# Fitting a minibinder to trafficking protein particle complex subunit 2-like protein

The binder covers a surface of trafficking protein particle complex subunit 2-like protein where a helix runs from hydrophobic and histidine side chains to acidic ones, flanked by largely polar loops.

Target sequence: MILCVAIVGQQNNPLYLQSFAGGDDVLKFHYIVHCSLDVFDEKASILRRTGTNLNDNFLGLLYPAEDYKVYGYMTNTRVKFVLVTSDLELKDLDIKTFFQRFHAAYIDVTSNPFHVPGKRIASPMFRDRVKTIVSSFGQL

Starting binder, 83 residues: GEGDEELPEFELSPEDQEFYAKVFMLFLEHYRPRYKRLKSEREKKALLRRMARRHASLANAYMQLYGVKSVSELVRIAIRILN

This is the structural model for those sequences.
Amino acid sequence: MILCVAIVGQQNNPLYLQSFAGGDDVLKFHYIVHCSLDVFDEKASILRRTGTNLNDNFLGLLYPAEDYKVYGYMTNTRVKFVLVTSDLELKDLDIKTFFQRFHAAYIDVTSNPFHVPGKRIASPMFRDRVKTIVSSFGQL
Amino acid sequence: GEGDEELPEFELSPEDQEFYAKVFMLFLEHYRPRYKRLKSEREKKALLRRMARRHASLANAYMQLYGVKSVSELVRIAIRILN
Repeated sequence: MILCVAIVGQQNNPLYLQSFAGGDDVLKFHYIVHCSLDVFDEKASILRRTGTNLNDNFLGLLYPAEDYKVYGYMTNTRVKFVLVTSDLELKDLDIKTFFQRFHAAYIDVTSNPFHVPGKRIASPMFRDRVKTIVSSFGQL
Repeated sequence: GEGDEELPEFELSPEDQEFYAKVFMLFLEHYRPRYKRLKSEREKKALLRRMARRHASLANAYMQLYGVKSVSELVRIAIRILN
């Protein structure tokens, strides 16, 4: 089950967070996302030094916890995408496909001339698109 | 300002200041074990300055909400909380 998805800007500023867990867990997910950014930078640094991920922005599992797993994806412009999931049988290929679709949605919404660069994404259409993407992965 | 680089500034609504200041307080606890293992005051201050710079949106929210005027002041407050 996908619990939360987030987008974090170049300066580690939050641009988007959407919870699917229900209730008022948004504060908890912001905490989780920010904790993951320290591990995120470490993992991205390792992959860049080895040169092993030149055509693949996917960083893999950043951090397992008791009740969830955190996966990371980073663009060449250092925009960071975060997926928080429970103990589901999601394969790495499926998670990569999720991030590719999530990244495409981000490109579309930030290409809108009414979007203010570097600001939070407030588009209801974007929220609905992300919900559709999430619904296509393992929850149904 | 006082021998340190200023943090990037973010324009935050009052609601965002309150919310991200709460996130900052939770996030500060995440640093407590690492902070406690350091032996010198200099190393402790360096850790907290690096944290504030890396997570400037959280630090800014706390600073704007509580009228904290410098990173040095923020670090002194964080030290009091973590000790």

All structures and binding outcomes here are computed rather than measured. Each design modifies the reference, the best binder so far, and its substitutions are discarded unless it becomes the new reference.

## The target helix and its acidic end

Is predicted binding tighter, looser or the same with P8A/F19V/V23Y/L26F? Much looser. In the reference, the binder's first helix lays F19, V23 and L26 around target L27, while binder P8 grazes target Q11. The variant has no reliable modelled placement, so contacts cannot identify the cause.

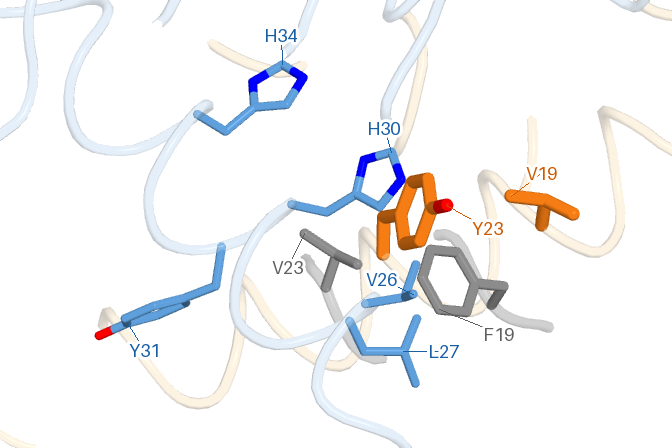
V23Y/F19V near target V26, L27 and H30, with old side chains gray, new ones orange and target residues blue. In every panel, a dashed line is a polar contact in that particular model; the discussion ignores those that don't recur across predictions.

Does D16G/R54V leave predicted affinity increased, decreased or unchanged? Greatly decreased. Binder position 16 loses its salt bridge to target R120. Position 54, on the second helix, loses its bridge to target D38 but retains a backbone hydrogen bond to target N12. Either substitution could be responsible.

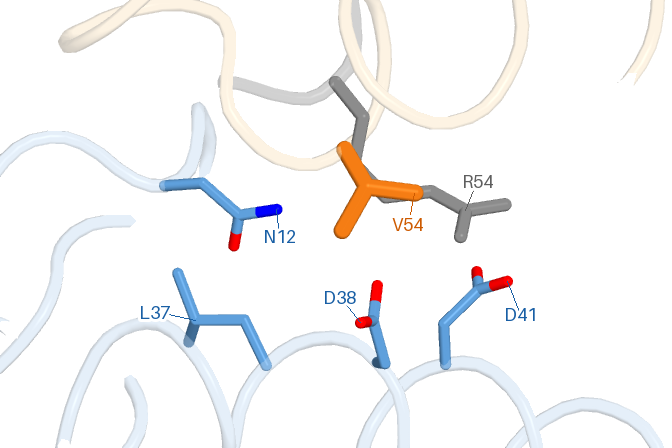
R54V beside target N12, D38 and D41.

Is Y20W/L26M/F27V/L58A modelled as a stronger or weaker binder than the reference? Far weaker. The original side chains cover a broad patch, including target P14 and H30 under binder Y20, and target H34 under binder F27 and L58. No dependable pose emerges to show which change matters.

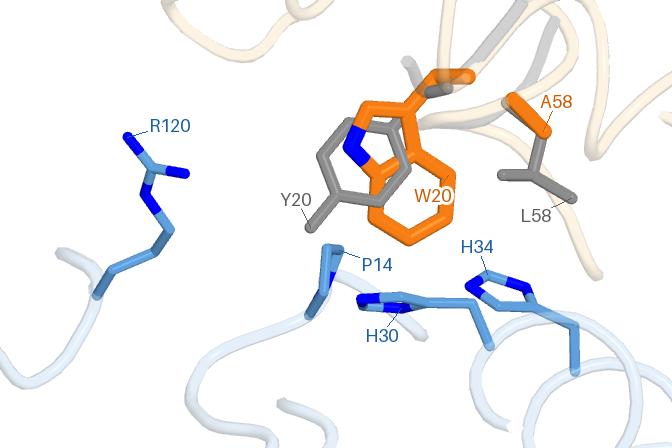
Y20W/L58A with target P14, H30 and H34.

Does F19I/R54S make the predicted association less stable? No, it becomes more stable, and this design is the new reference. Binder I19 gives up target V26, and S54 gives up the bridge to target D38. Meanwhile, binder Y20 gains a hydrogen bond to target H30, and binder V23 reaches target Y31, which may compensate.

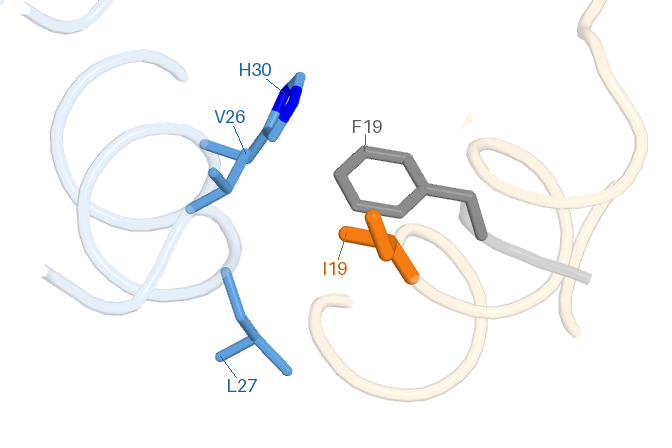
F19I beside target V26, L27 and H30.

Does computed binding drop with I19Q/H55K? Yes, steeply. Polar Q19 loses most of the isoleucine's contact with target L27 and H30. In a binder loop, K55 forms a salt bridge to target D38 but leaves target L37 for H34. The charge pair may be poor compensation for lost nonpolar contact.

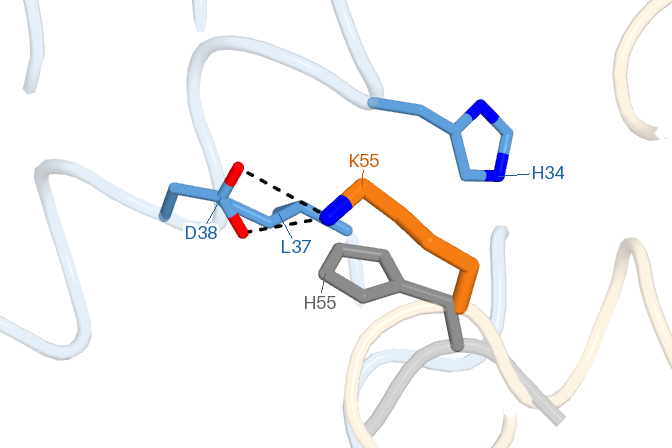
H55K among target H34, L37 and D38.

## The flanking loops and the helix edge

What is the predicted verdict on E11D/L12E/L26F/R34D: tighter, looser or the same? Looser. Binder D11 gains a salt bridge to target K119, and F26 meets target Y31 as leucine does. However, binder E12 and D34 lose light contacts with target P14 and D38, respectively, and the added negative charge may suit this partly acidic surface poorly.

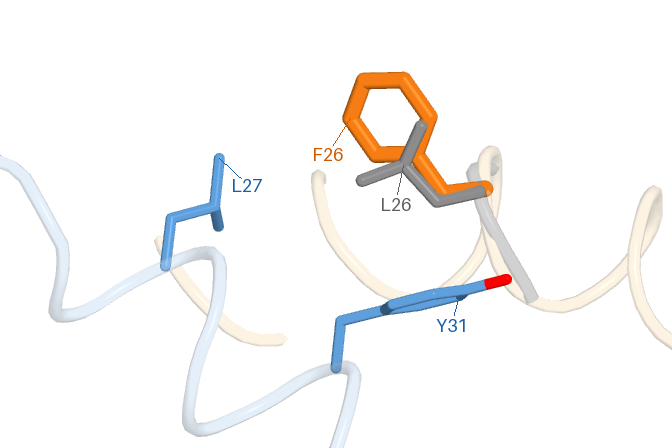
L26F beside target L27 and Y31.

Is expected affinity increased, decreased or unchanged by F10T/E11D/Y31H/H55Q? Sharply decreased. Binder T10 lacks the ring that rests against target Q11 and N13, and binder positions 31 and 55 stop hydrogen bonding to target D38. These losses apparently outweigh new links from binder D11 and Q55 to target K119 and H34.

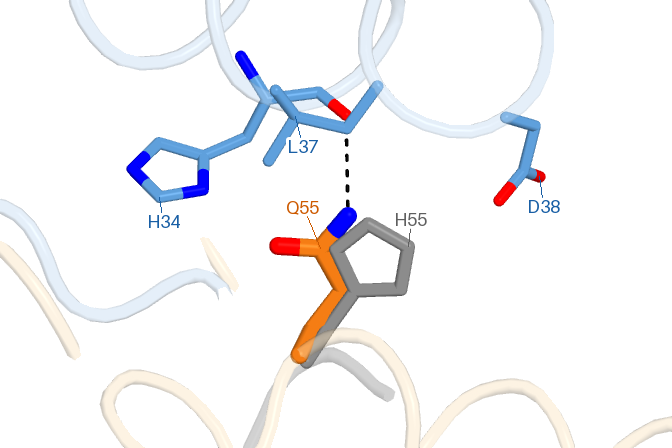
H55Q with target H34, L37 and D38.

Which better describes D16E/S54R/S57Y, a stronger or weaker predicted binder? Stronger, so it becomes the reference. Binder E16 preserves the bridge to target R120, and R54 pairs with target D38 and D41. On the third helix, Y57 covers target N13 as well as P14. Both charge pairing and the broader ring plausibly help.

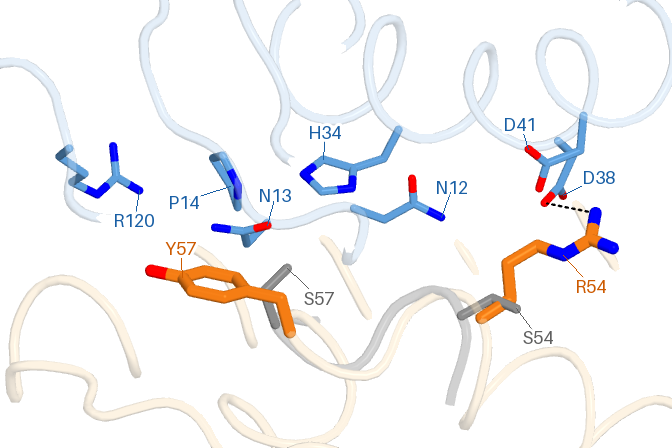
S57Y/S54R near target N13, P14, D38 and D41.

## Around target H34 and C35

Does E16P/F27L/R34K/L58K destabilize the modelled complex? Yes, severely. Binder L27 retains contact with target H34 and C35, but P16 cannot form the salt bridge to target R120, and K34 leaves target D38. Binder K58 gains hydrogen bonds to target N12 and H34, though burying a charge in place of leucine may be costly.

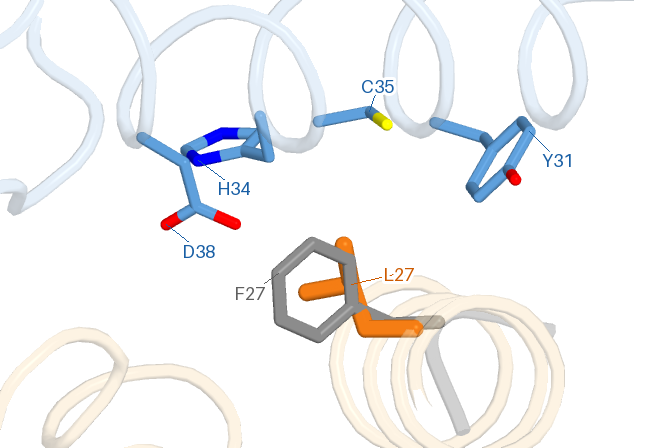
F27L beside target Y31, H34 and C35.

Does predicted binding fall with F27E/L38A/V68I? Yes, it falls. Binder position 27 trades a ring against target H34 and C35 for a carboxylate near target D38. Binder loop positions 38 and 68 make no lasting target contact before or after, so repulsion between like charges is the likeliest explanation.

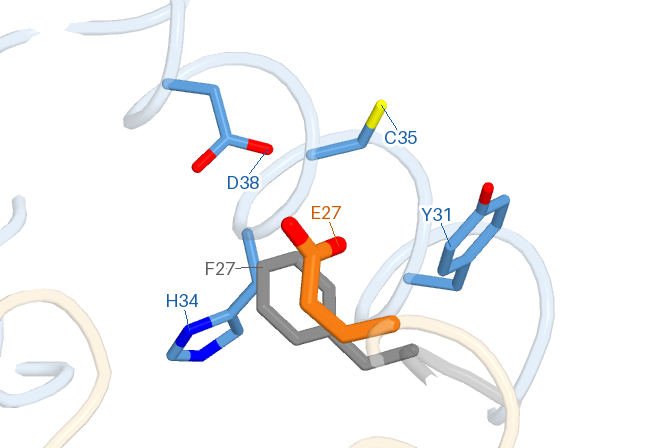
F27E with target H34, C35 and D38.

Should Y20A/Y57F/L58Q be expected to bind more tightly, more loosely or the same? Much more loosely. Binder A20 loses the tyrosine's hold on target P14 and H30, whereas F57 still covers target N13 and P14. Binder Q58 adds a hydrogen bond to target H34. The missing ring at 20 and the polarity at 58 are both suspects.

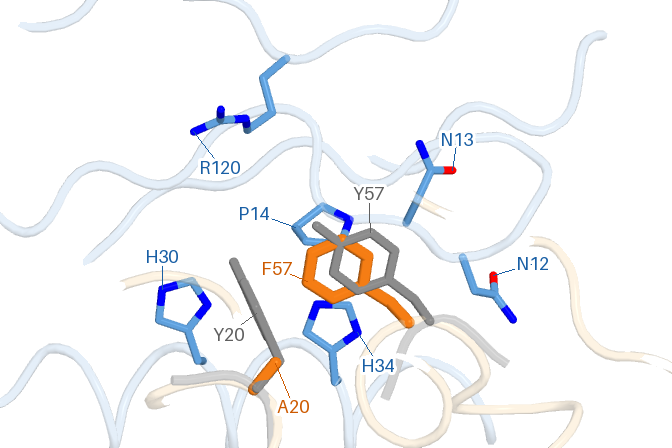
Y57F/Y20A near target N13, P14 and H30.

Does P8E/F27V/R42K increase computed affinity, decrease it or leave it unchanged? It is about unchanged, and the reference stays. Binder E8 gains a hydrogen bond to target Q11, the smaller V27 only skims target H34 and C35, and binder position 42 stays off the interface. Either the ring at 27 is dispensable or gains elsewhere offset its loss.

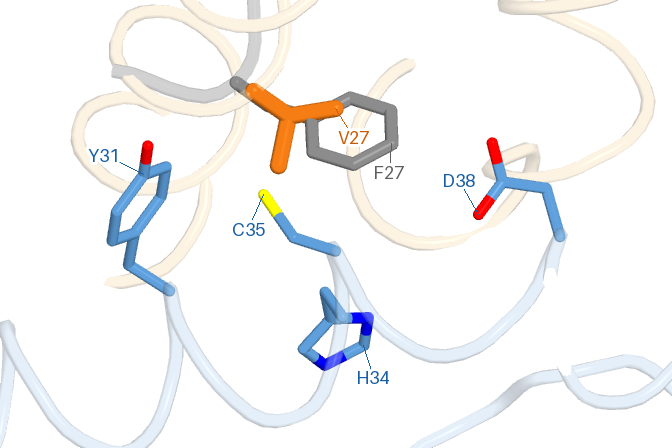
F27V beside target Y31, H34 and C35.

Is P8Y/F27I/Y57N/L58T predicted to be stronger or weaker than the reference? Far weaker. Binder Y8 leans on target Q11, and I27 shifts from target C35 toward Y31. Binder N57 leaves target N13 and hydrogen bonds to target H34, which T58 still touches. Smaller, more polar side chains may cover this patch less well.

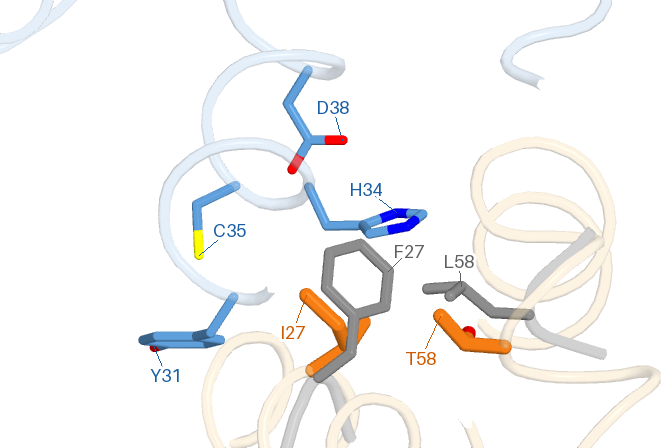
F27I/L58T with target Y31, H34 and C35.

Does P8H/Y57L/L58Q make the computed association less stable? Yes, much less. Binder H8 loses touch with target Q11, and L57 keeps target P14 but not N13. Binder Q58 replaces leucine's packing against target H34 with a hydrogen bond, again suggesting that polar bonding is a poor trade here.

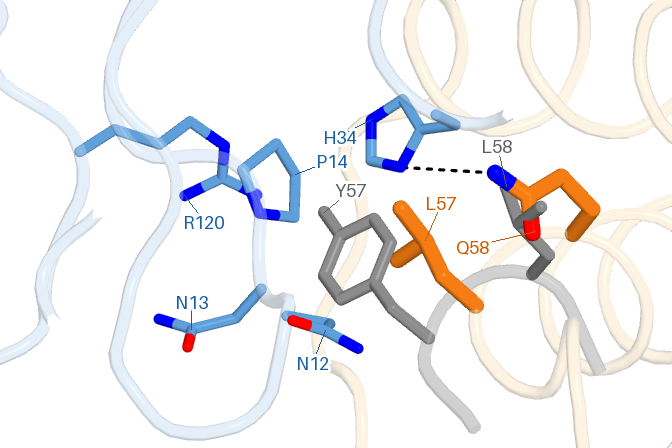
Y57L/L58Q near target N13, P14 and H34.

## The rims at target L27 and Q11

Does modelled binding drop with P8E/E9Q/I19F/F27V? No, it climbs, making this design the reference. Binder E8 bonds to target Q11 and V27 sits loosely, as in the neutral P8E/F27V/R42K design. Binder Q9 makes no stable contact, but F19 spreads across target V26, L27 and H30, where isoleucine has little purchase. That ring probably helps, although the earlier gain with F19I/R54S suggests that its value depends on context.

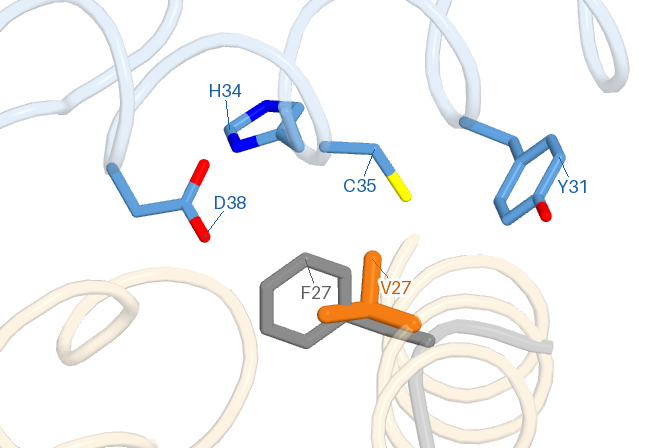
F27V among target Y31, H34, C35 and D38.

Is the prediction for K22W/Y31L/R34I tighter, looser or the same? Looser. Binder W22 improves contact with target L27, but L31 and I34 both disengage from target D38, removing binder R34's salt bridge. Nonpolar side chains seem ill suited to that acid, even though binder R54 now pairs with it.

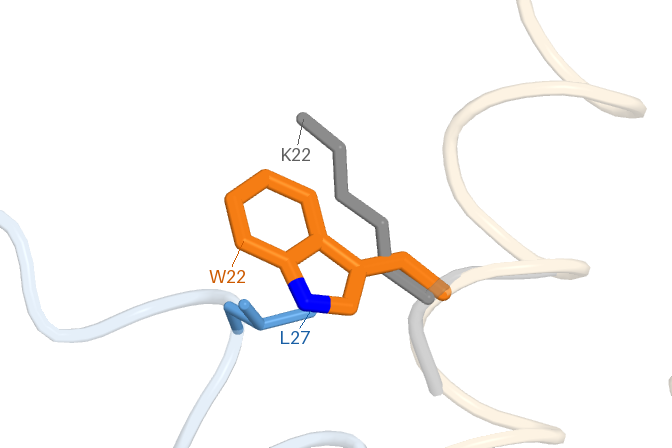
K22W beside target L27.

Is predicted affinity increased, decreased or unchanged with E8P/A52M? Essentially unchanged, so the reference stands. Binder P8 loses the hydrogen bond to target Q11, while M52, like alanine, makes no persistent target contact. That hydrogen bond therefore seems to contribute little.

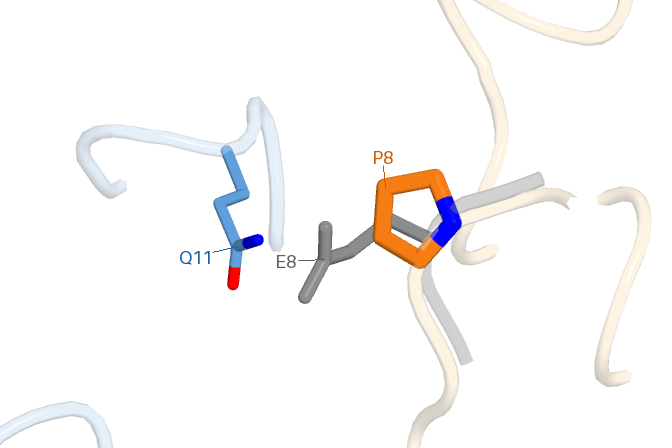
E8P beside target Q11.

## The whole interface

The best design carries P8E/E9Q/D16E/F27V/S57Y relative to the start, with F19 and R54 restored. It has a confidently modelled interface and is predicted to bind far better than the starting binder.

Final sequence: GEGDEELEQFELSPEEQEFYAKVFMLVLEHYRPRYKRLKSEREKKALLRRMARRHAYLANAYMQLYGVKSVSELVRIAIRILN

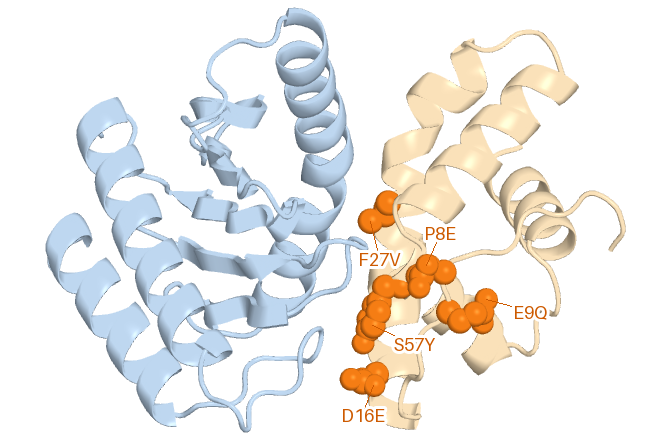
The final complex, with the target pale blue, the binder pale orange and side chains that differ from the start as orange spheres.

The predictions favor hydrophobic cover over the target helix: binder F19, V23 and L26 around target L27 and H30, and binder L58 against target H34. They also favor aromatic rings at binder positions 10, 20 and 57, along the target's Q11–P14 loop. Favored polar partners are an acid at binder position 16 for target R120, arginines at 34 and 54 for target D38 and D41, and histidine at 55 beside target L37. Binder position 8 is permissive, and 27 accepts phenylalanine or valine.

The predictions disfavor acids near target D38 and replacements for binder Y20, H55 or L58, even those that add hydrogen bonds or salt bridges. Because these changes always come with other substitutions, their individual costs remain inferences.